# Fitting a nanobody to a ribonuclease P protein

A phenylalanine sits on one helix of this target, a greasy ring among arginines and lysines. The target is the protein component of ribonuclease P from Clostridia, and the site takes in that helix, a neighbouring strand and several loops.

The target sequence: MKKGERLKNNNDFKKIYNKGKSYVHPLAVLYVLENSLGKNRVGFSVSKRLGNAVQRNRIKRILREVFRHKKDDLKIGYDFILIARPRIKNASYLQIDKAVLGLLNKAKLFEDKRGNS

The starting nanobody: QVQLVESGGGLVQAGDSLRLSCAASGRTEGVDAMGWFRQALGKEREFVAVIKTRRGRTYYTDSVKGRFTISRDNAKNTVYLQMNSLKPEDTAVYYCARLIEGDSGDQYYYDYDYYWGQGTQVTVSS

Co-folded model of the target and the binder:
């Protein structure tokens, strides 16, 4: 049975854009807003201007995979939006990985090694 | 298939302690965290505490920090909530939850699904 809230509601996106903090990289923008859900929620935004469905799905898949490898090291209780910027179209997996890592570091979202928040 | 059974609830006085238990059955693969939520009469269910499966990191809602402790016994597949210095405001049905990486089916989102137990009543009288 699935009862969880999902980060794809227009109101959720508006709230994050309006009240969240933003961090910018040439390949992507990160918006972050604290929540009270006891979990993280992540959305990936890739504009129609970035390509056809195949191209956009590739970008989203890479962003999701890059985030997945970092998720267990992040602080808990935040909503994130990763917004692809036009230059991401020609970026490699490694370049996107470094961009996301840099954004999360700028936002101070990694837990320390003690494992508590 | 996951089953969660909470126990340890009851009627206590303010200042008392209680320890809730949540026994989980079924396979644990894909489980990101286990936690406790509570729902007071006439209110929305709210987050209380969570313990991550990997590394055992914990997170608490502000109103219980310093009073409640979540812990896990991996051998028994059981999660505990030690509740100290209980207040009447802690009165609620307490639900154990598993947070499982959700089948969003959508490449645009990364989220978790909650899988709930039946709940156990905690009543704190003044």
């Amino acid at each position: 049975m699935k009862k969880g809230e999902r980060l794809k509601n227009n109101n959720d996106f508006k709230k994050i854009y309006n009240k969240g903090k933003s961090y910018v990289h040439p390949l992507a923008v990160l918006y972050v807003l604290e929540n009270s859900l006891g979990k993280n929620r992540v959305g990936f935004s890739v504009s129609k201007r970035l390509g056809n469905a195949v191209q956009r799905n590739r970008i989203k898949r890479i962003l999701r995979e890059v985030f997945r490898h970092k998720k267990d090291d992040l602080k808990i209780g935040y909503d994130f939006i990763l917004i692809a910027r036009p230059r991401i179209k020609n970026a490699s997996y490694l370049q996107i990985d470094k961009a996301v890592l840099g954004l999360l570091n700028k936002a101070k979202l990694f837990e320390d090694k003690r494992g508590n928040s | 298939q996951v089953q969660l059974v909470e126990s340890g609830g009851g009627l206590v006085q303010a200042g008392d302690s209680l320890r809730l238990s949540c026994a989980a059955s079924g396979r644990t693969e894909g489980v990101d965290a286990m936690g406790w939520f509570r729902q007071a009469l006439g209110k929305e269910r709210e987050f209380v505490a969570v313990i991550k499966t990997r590394r055992g990191r914990t997170y608490y809602t502000d109103s219980v920090k310093g009073r409640f402790t979540i812990s896990r016994d991996n051998a028994k597949n059981t999660v505990y909530l030690q509740m100290n210095s209980l207040k009447p405001e802690d009165t609620a049905v307490y639900y154990c939850a598993r947070l499982i990486e959700g089948d969003s089916g959508d490449q645009y989102y990364y989220d978790y699904d909650y899988y709930w137990g039946q709940g156990t009543q905690v009543t704190v009288s003044s």

Numbering runs sequentially along each chain, not by an antibody scheme. All structures and effects on binding here are computed, and none has been measured.

The phenylalanine is the target's Phe67. The nanobody's CDR3 loop lies beside it and along the strand, while CDR1 and CDR2 meet the helix's end, around the target's Asp72. Each round makes substitutions in the nanobody and compares the result with the baseline, the best design so far.

## The flanks of CDR3

What does Q107Y do to CDR3? Predicted affinity is lower. The binder's Gln107 rests against the target's Asn57 and Lys60, and a stiff ring may fit there less well than a flexible amide. The variant has no reliable modelled pose, so this is only an inference.

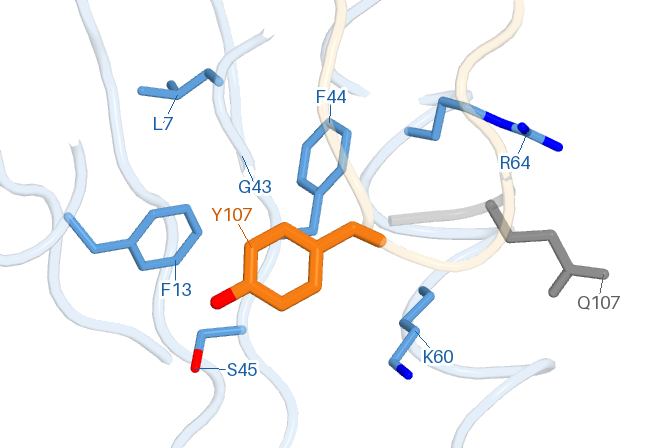
Q107Y laid onto the earlier pose near the target's Phe44, Lys60 and Arg64, with the old side chain gray, the new one orange and target residues blue. Dashes in these pictures mark polar contacts in a single prediction; only those that persist from model to model count as bonds in the text.

How does D113Q fare, further along the loop? It underperforms in silico. The binder's Asp113 forms a salt bridge with the target's Arg6. Glutamine's placement is uncertain, but a neutral amide cannot supply that charge pairing, which may explain the loss.

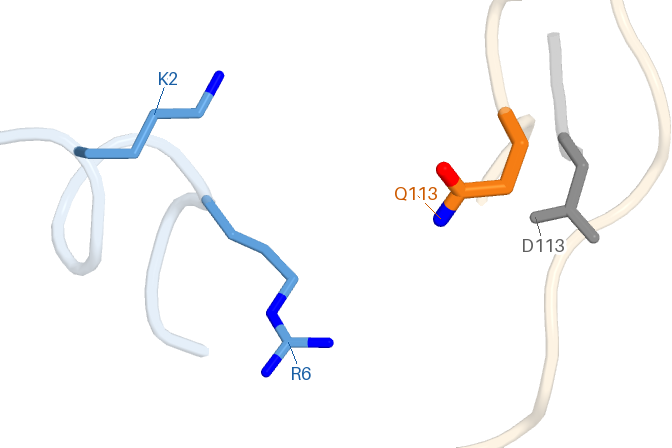
D113Q with the target's Lys2 and Arg6.

## The end of the helix

What happens with D32Y/R57G, in CDR1 and CDR2? The pair comes out ahead in the prediction and becomes the baseline. The binder's Asp32 pairs with the target's Lys71 but sits near the like charge of Asp72. Tyrosine instead hydrogen-bonds to the Lys71 backbone and packs against Asp72 and Ile76.

Glycine gives up Arg57's hydrogen bond to the target's Asp72 backbone and its packing on Asp73 and Glu111, while the binder's Lys52 gains a salt bridge to Glu111. Relief of repulsion and the new packing may both help, but neither substitution can claim the credit alone.

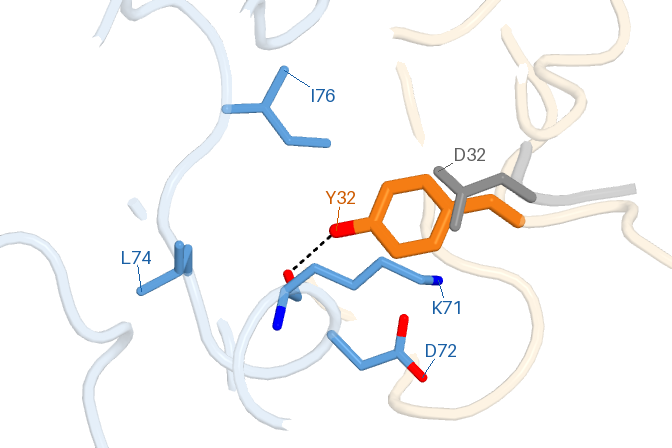
D32Y with the target's Lys71, Asp72, Leu74 and Ile76.

And if charges enter this region, with Y32R/Y59D? By the model, the variant is far less likely to bind. It cannot be placed with confidence. Arginine removes the binder's Tyr32 ring and could bring positive charge close to the target's Lys71, while aspartate replaces a Tyr59 that only grazes the target's Ile76. Either could contribute.

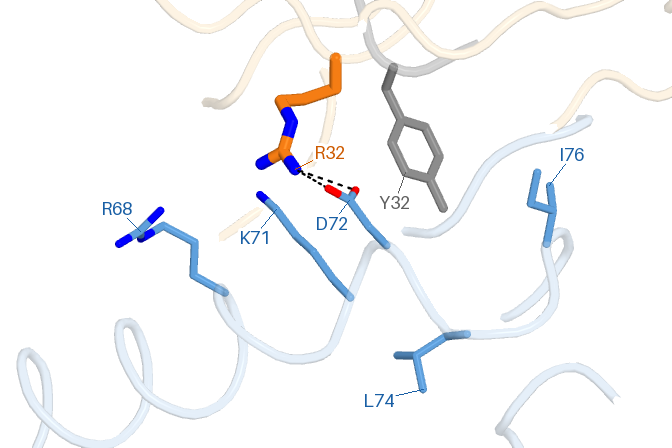
Y32R with the target's Arg68, Lys71, Asp72 and Ile76.

## The loops around Lys39 and Ile76

Does T58I/Y112I make a difference? Predicted affinity is about the same, and the baseline stays. The binder's Ile112 keeps tyrosine's backbone hydrogen bond to the target's Lys39, a bond that needs no particular side chain, and adds some packing there. Ile58 brushes the target's tail, while the binder's Tyr32 loses its hold on Lys71 and Asp72. Gains and losses may cancel.

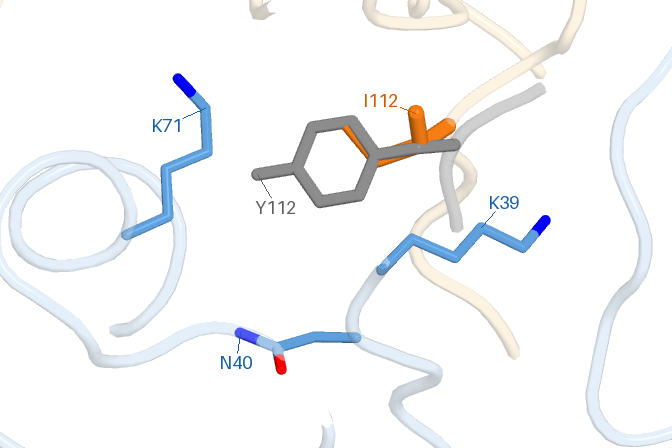
Y112I with the target's Lys39, Asn40 and Lys71.

What about Y59N/D103E? It comes out level in the prediction and is not kept. The binder's Asn59 hydrogen-bonds to the backbone of the target's Ile76, and Glu103 loses aspartate's faint contact with the target's Arg6 and Arg64. Elsewhere some packing is gained and the binder's Asp113 loses its salt bridge, so that bridge may not be indispensable in every setting.

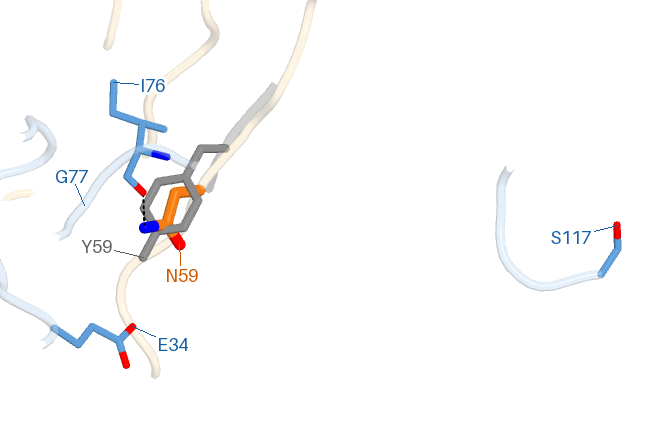
Y59N with the target's Glu34, Ile76, Gly77 and Ser117.

## CDR3 between strand and helix

Where does Y110S leave the design? It falls behind in the prediction. The binder's Tyr110 pairs backbone to backbone with the target's Val42, and its ring lies against Phe44, Phe67 and the long side chains of Arg64, Arg68 and Lys71. No dependable pose emerges for serine, which is probably too small to fill that space.

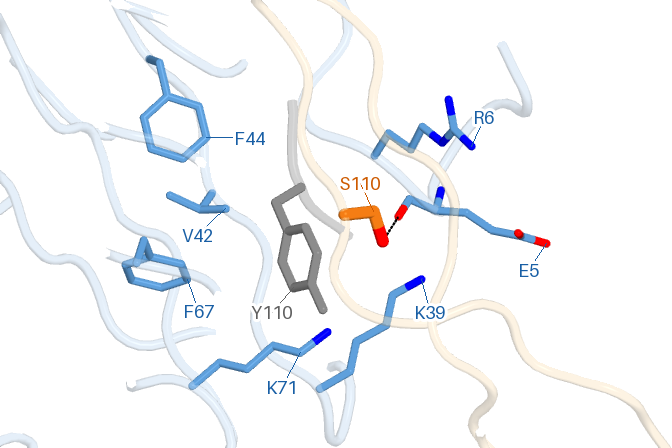
Y110S with the target's Val42, Phe44, Phe67 and Lys71.

How does D113P compare with the baseline? Its predicted affinity is much lower, and its pose is unresolved. Like glutamine, proline cannot form a salt bridge with the target's Arg6. It also restricts the backbone and lacks an amide hydrogen, so a distorted loop could explain the larger loss.

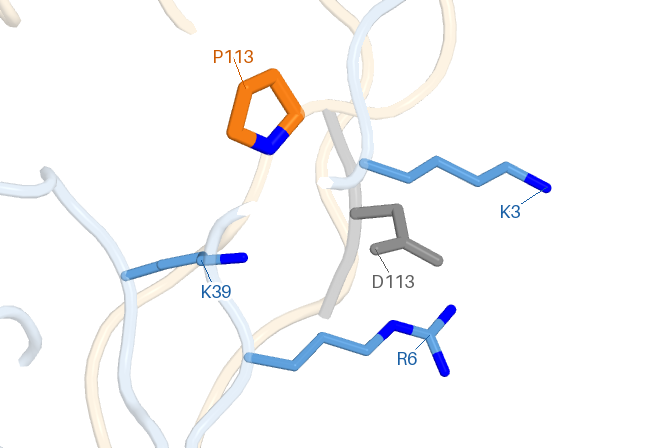
D113P laid onto the earlier pose near the target's Lys3, Arg6 and Lys39.

What comes of Y59T/Y109W? The variant is less likely to bind, by the model. In the baseline, the binder's Tyr109 packs against the target's Lys8 and makes a backbone hydrogen bond to Arg64, while Tyr59 has little contact. Tryptophan may be too bulky, but with an uncertain pose and both substitutions present, the cause stays open.

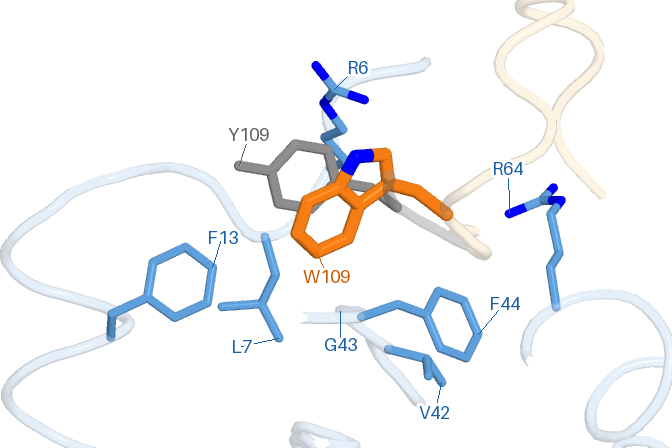
Y109W with the target's Leu7, Phe13, Phe44 and Arg64.

What is the effect of Y110L/Y115K? It underperforms badly in silico, with no trustworthy pose. Leucine is hydrophobic but lacks the broad, flat face that the binder's Tyr110 lays against the target. Lysine replaces a Tyr115 that skims the target's Lys3 and may add repulsion. The result fits a need for a ring at 110 without isolating it.

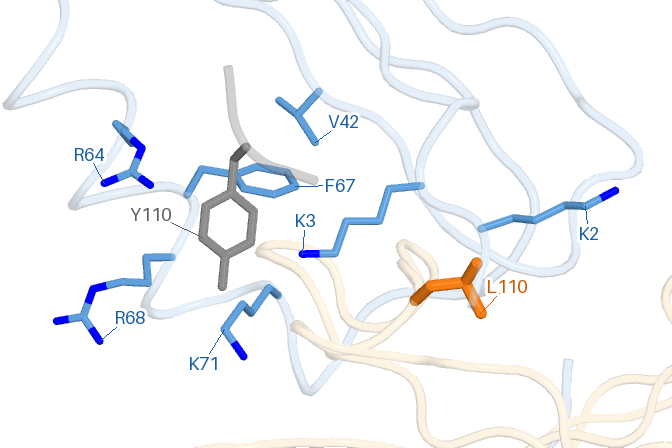
Y110L laid onto the earlier pose near the target's Val42, Arg64, Phe67 and Lys71.

What does Y108S do beside the strand? Predicted affinity is higher, and this becomes the baseline. The binder's Ser108 keeps the backbone pairing with the target's Phe44 and replaces tyrosine's packing on Lys60 with a hydrogen bond. The binder's Glu101 gains packing on the target's Lys71, while Asp106 loses its backbone bond to Arg64. A small polar side chain may let the paired backbones settle more comfortably.

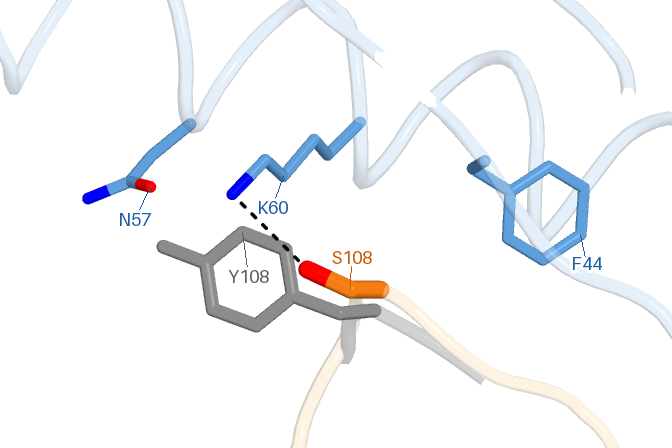
Y108S with the target's Phe44, Asn57 and Lys60.

## The charged rim around CDR3

How does the target take Y112R/Y114W? The variant performs about equally in silico and is set aside. The binder's Arg112 keeps the backbone bond to the target's Lys39 and gains a salt bridge with Asp72, but approaches the like charge of Lys71. Trp114 keeps the hydrogen bond to the target's Leu37 backbone, packing on Gly38 instead of Gly4 and Lys39. The salt bridge to Lys39 passes from the binder's Asp111 to Asp113. These look like even trades.

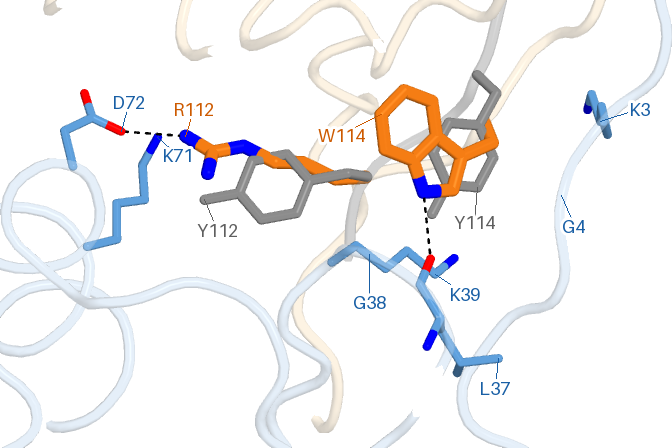
Y112R/Y114W with the target's Leu37, Gly38, Lys39, Lys71 and Asp72.

What follows from G102S/Y110F? It outperforms the baseline in silico and takes its place. The binder's Gly102 has no steady contact, whereas serine hydrogen-bonds to the target's Arg6. Phe110 keeps all of tyrosine's contacts, suggesting that the hydroxyl is dispensable. The binder's Glu101 also shifts from the target's Lys71 to salt bridges with Arg64 and Arg68. The new polar contacts may explain the gain, though the substitutions are not tested separately.

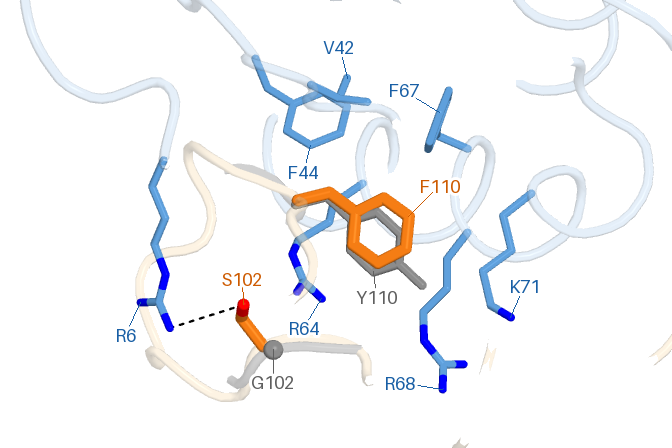
G102S/Y110F with the target's Arg6, Phe44, Arg64, Phe67 and Arg68.

Does Y59R/F110Y shift the balance? By the model, it is about as likely to bind, so the baseline stands. The binder's Tyr59 by now packs on the target's Lys75, Ile76 and Glu111 and hydrogen-bonds to Glu111. Arginine keeps the Ile76 packing and exchanges the rest for contacts that include a salt bridge to Glu34 and a hydrogen bond to the Ile76 backbone. Tyr110 makes the same contacts as phenylalanine, consistent with either ring serving.

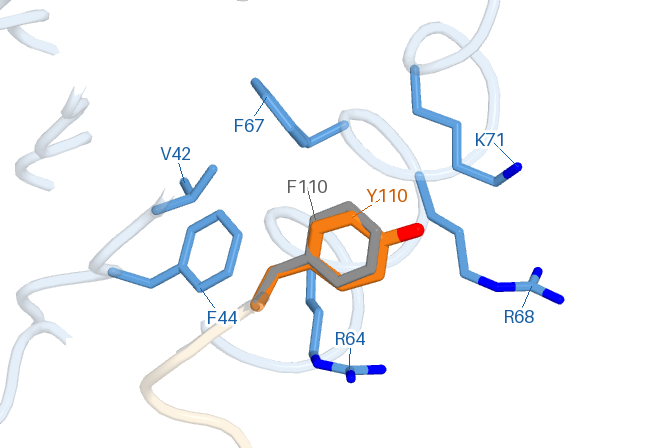
F110Y with the target's Val42, Phe44, Arg64, Phe67 and Lys71.

What happens with D111Q? It comes out far behind in the prediction. The binder's Asp111 packs on the target's Arg6 and Arg41 and forms a salt bridge with Lys39. Glutamine stays against Arg6 but turns to Leu7, hydrogen-bonding to its backbone. The binder's Glu101 also leaves the target's Arg64 and Arg68 for Lys71. Since the Lys39 bridge moves to Asp113 without predicted cost in an earlier round, the problem may be the loss of negative charge among these basic residues.

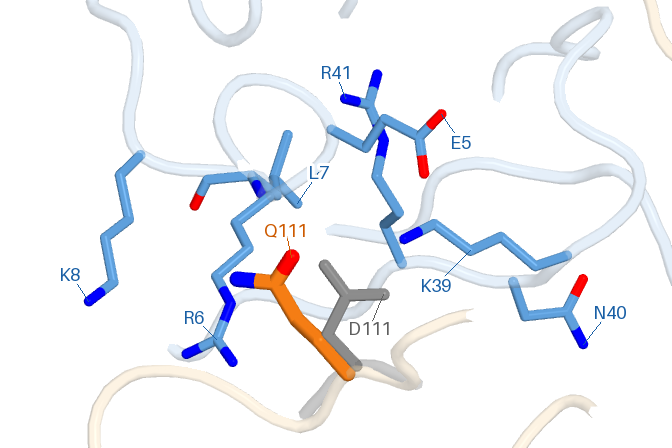
D111Q with the target's Arg6, Leu7, Lys39 and Arg41.

## The whole interface

The best design carries D32Y/R57G/G102S/Y108S/Y110F. Its predicted affinity is far higher than that of the start, and its modelled interface is moderately confident.

Its sequence: QVQLVESGGGLVQAGDSLRLSCAASGRTEGVYAMGWFRQALGKEREFVAVIKTRRGGTYYTDSVKGRFTISRDNAKNTVYLQMNSLKPEDTAVYYCARLIESDSGDQSYFDYDYYWGQGTQVTVSS

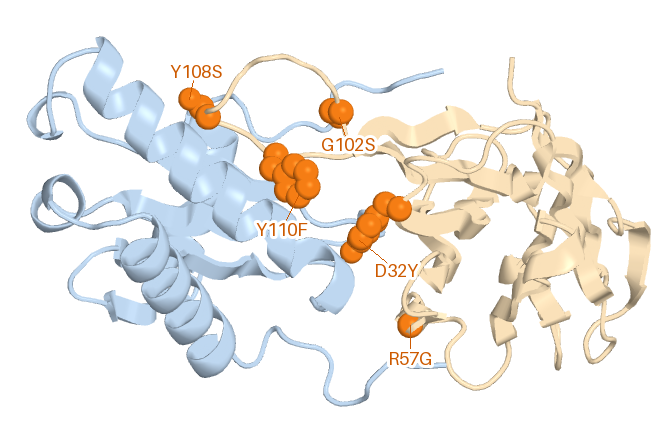
The final complex, with the target pale blue, the binder pale orange and side chains that differ from the start as orange spheres.

The predictions favor a CDR3 whose backbone pairs with the target's Val42 and Phe44. Along that stretch they favor a small polar serine at binder position 108 and an aromatic ring, phenylalanine or tyrosine, at 110 against the target's Phe44 and Phe67. Aspartates at binder positions 111 and 113 suit the target's Lys39 and Arg6, and the binder's Glu101 and Ser102 add polar contacts to the target's arginines.

At the helix's end, the favored arrangement has tyrosine at binder position 32 together with glycine at 57, and basic CDR2 residues facing the target's Asp72, Asp73 and Glu111. Binder position 112, which bonds through its backbone, appears tolerant, and 59 accepts asparagine or arginine in the combinations tried.

The predictions argue against neutralizing the binder's Asp111 or Asp113, especially with proline at 113, against removing the ring at 110, and against tyrosine at 107. Arginine at 32 and tryptophan at 109 also deserve caution, though each is seen only alongside another substitution.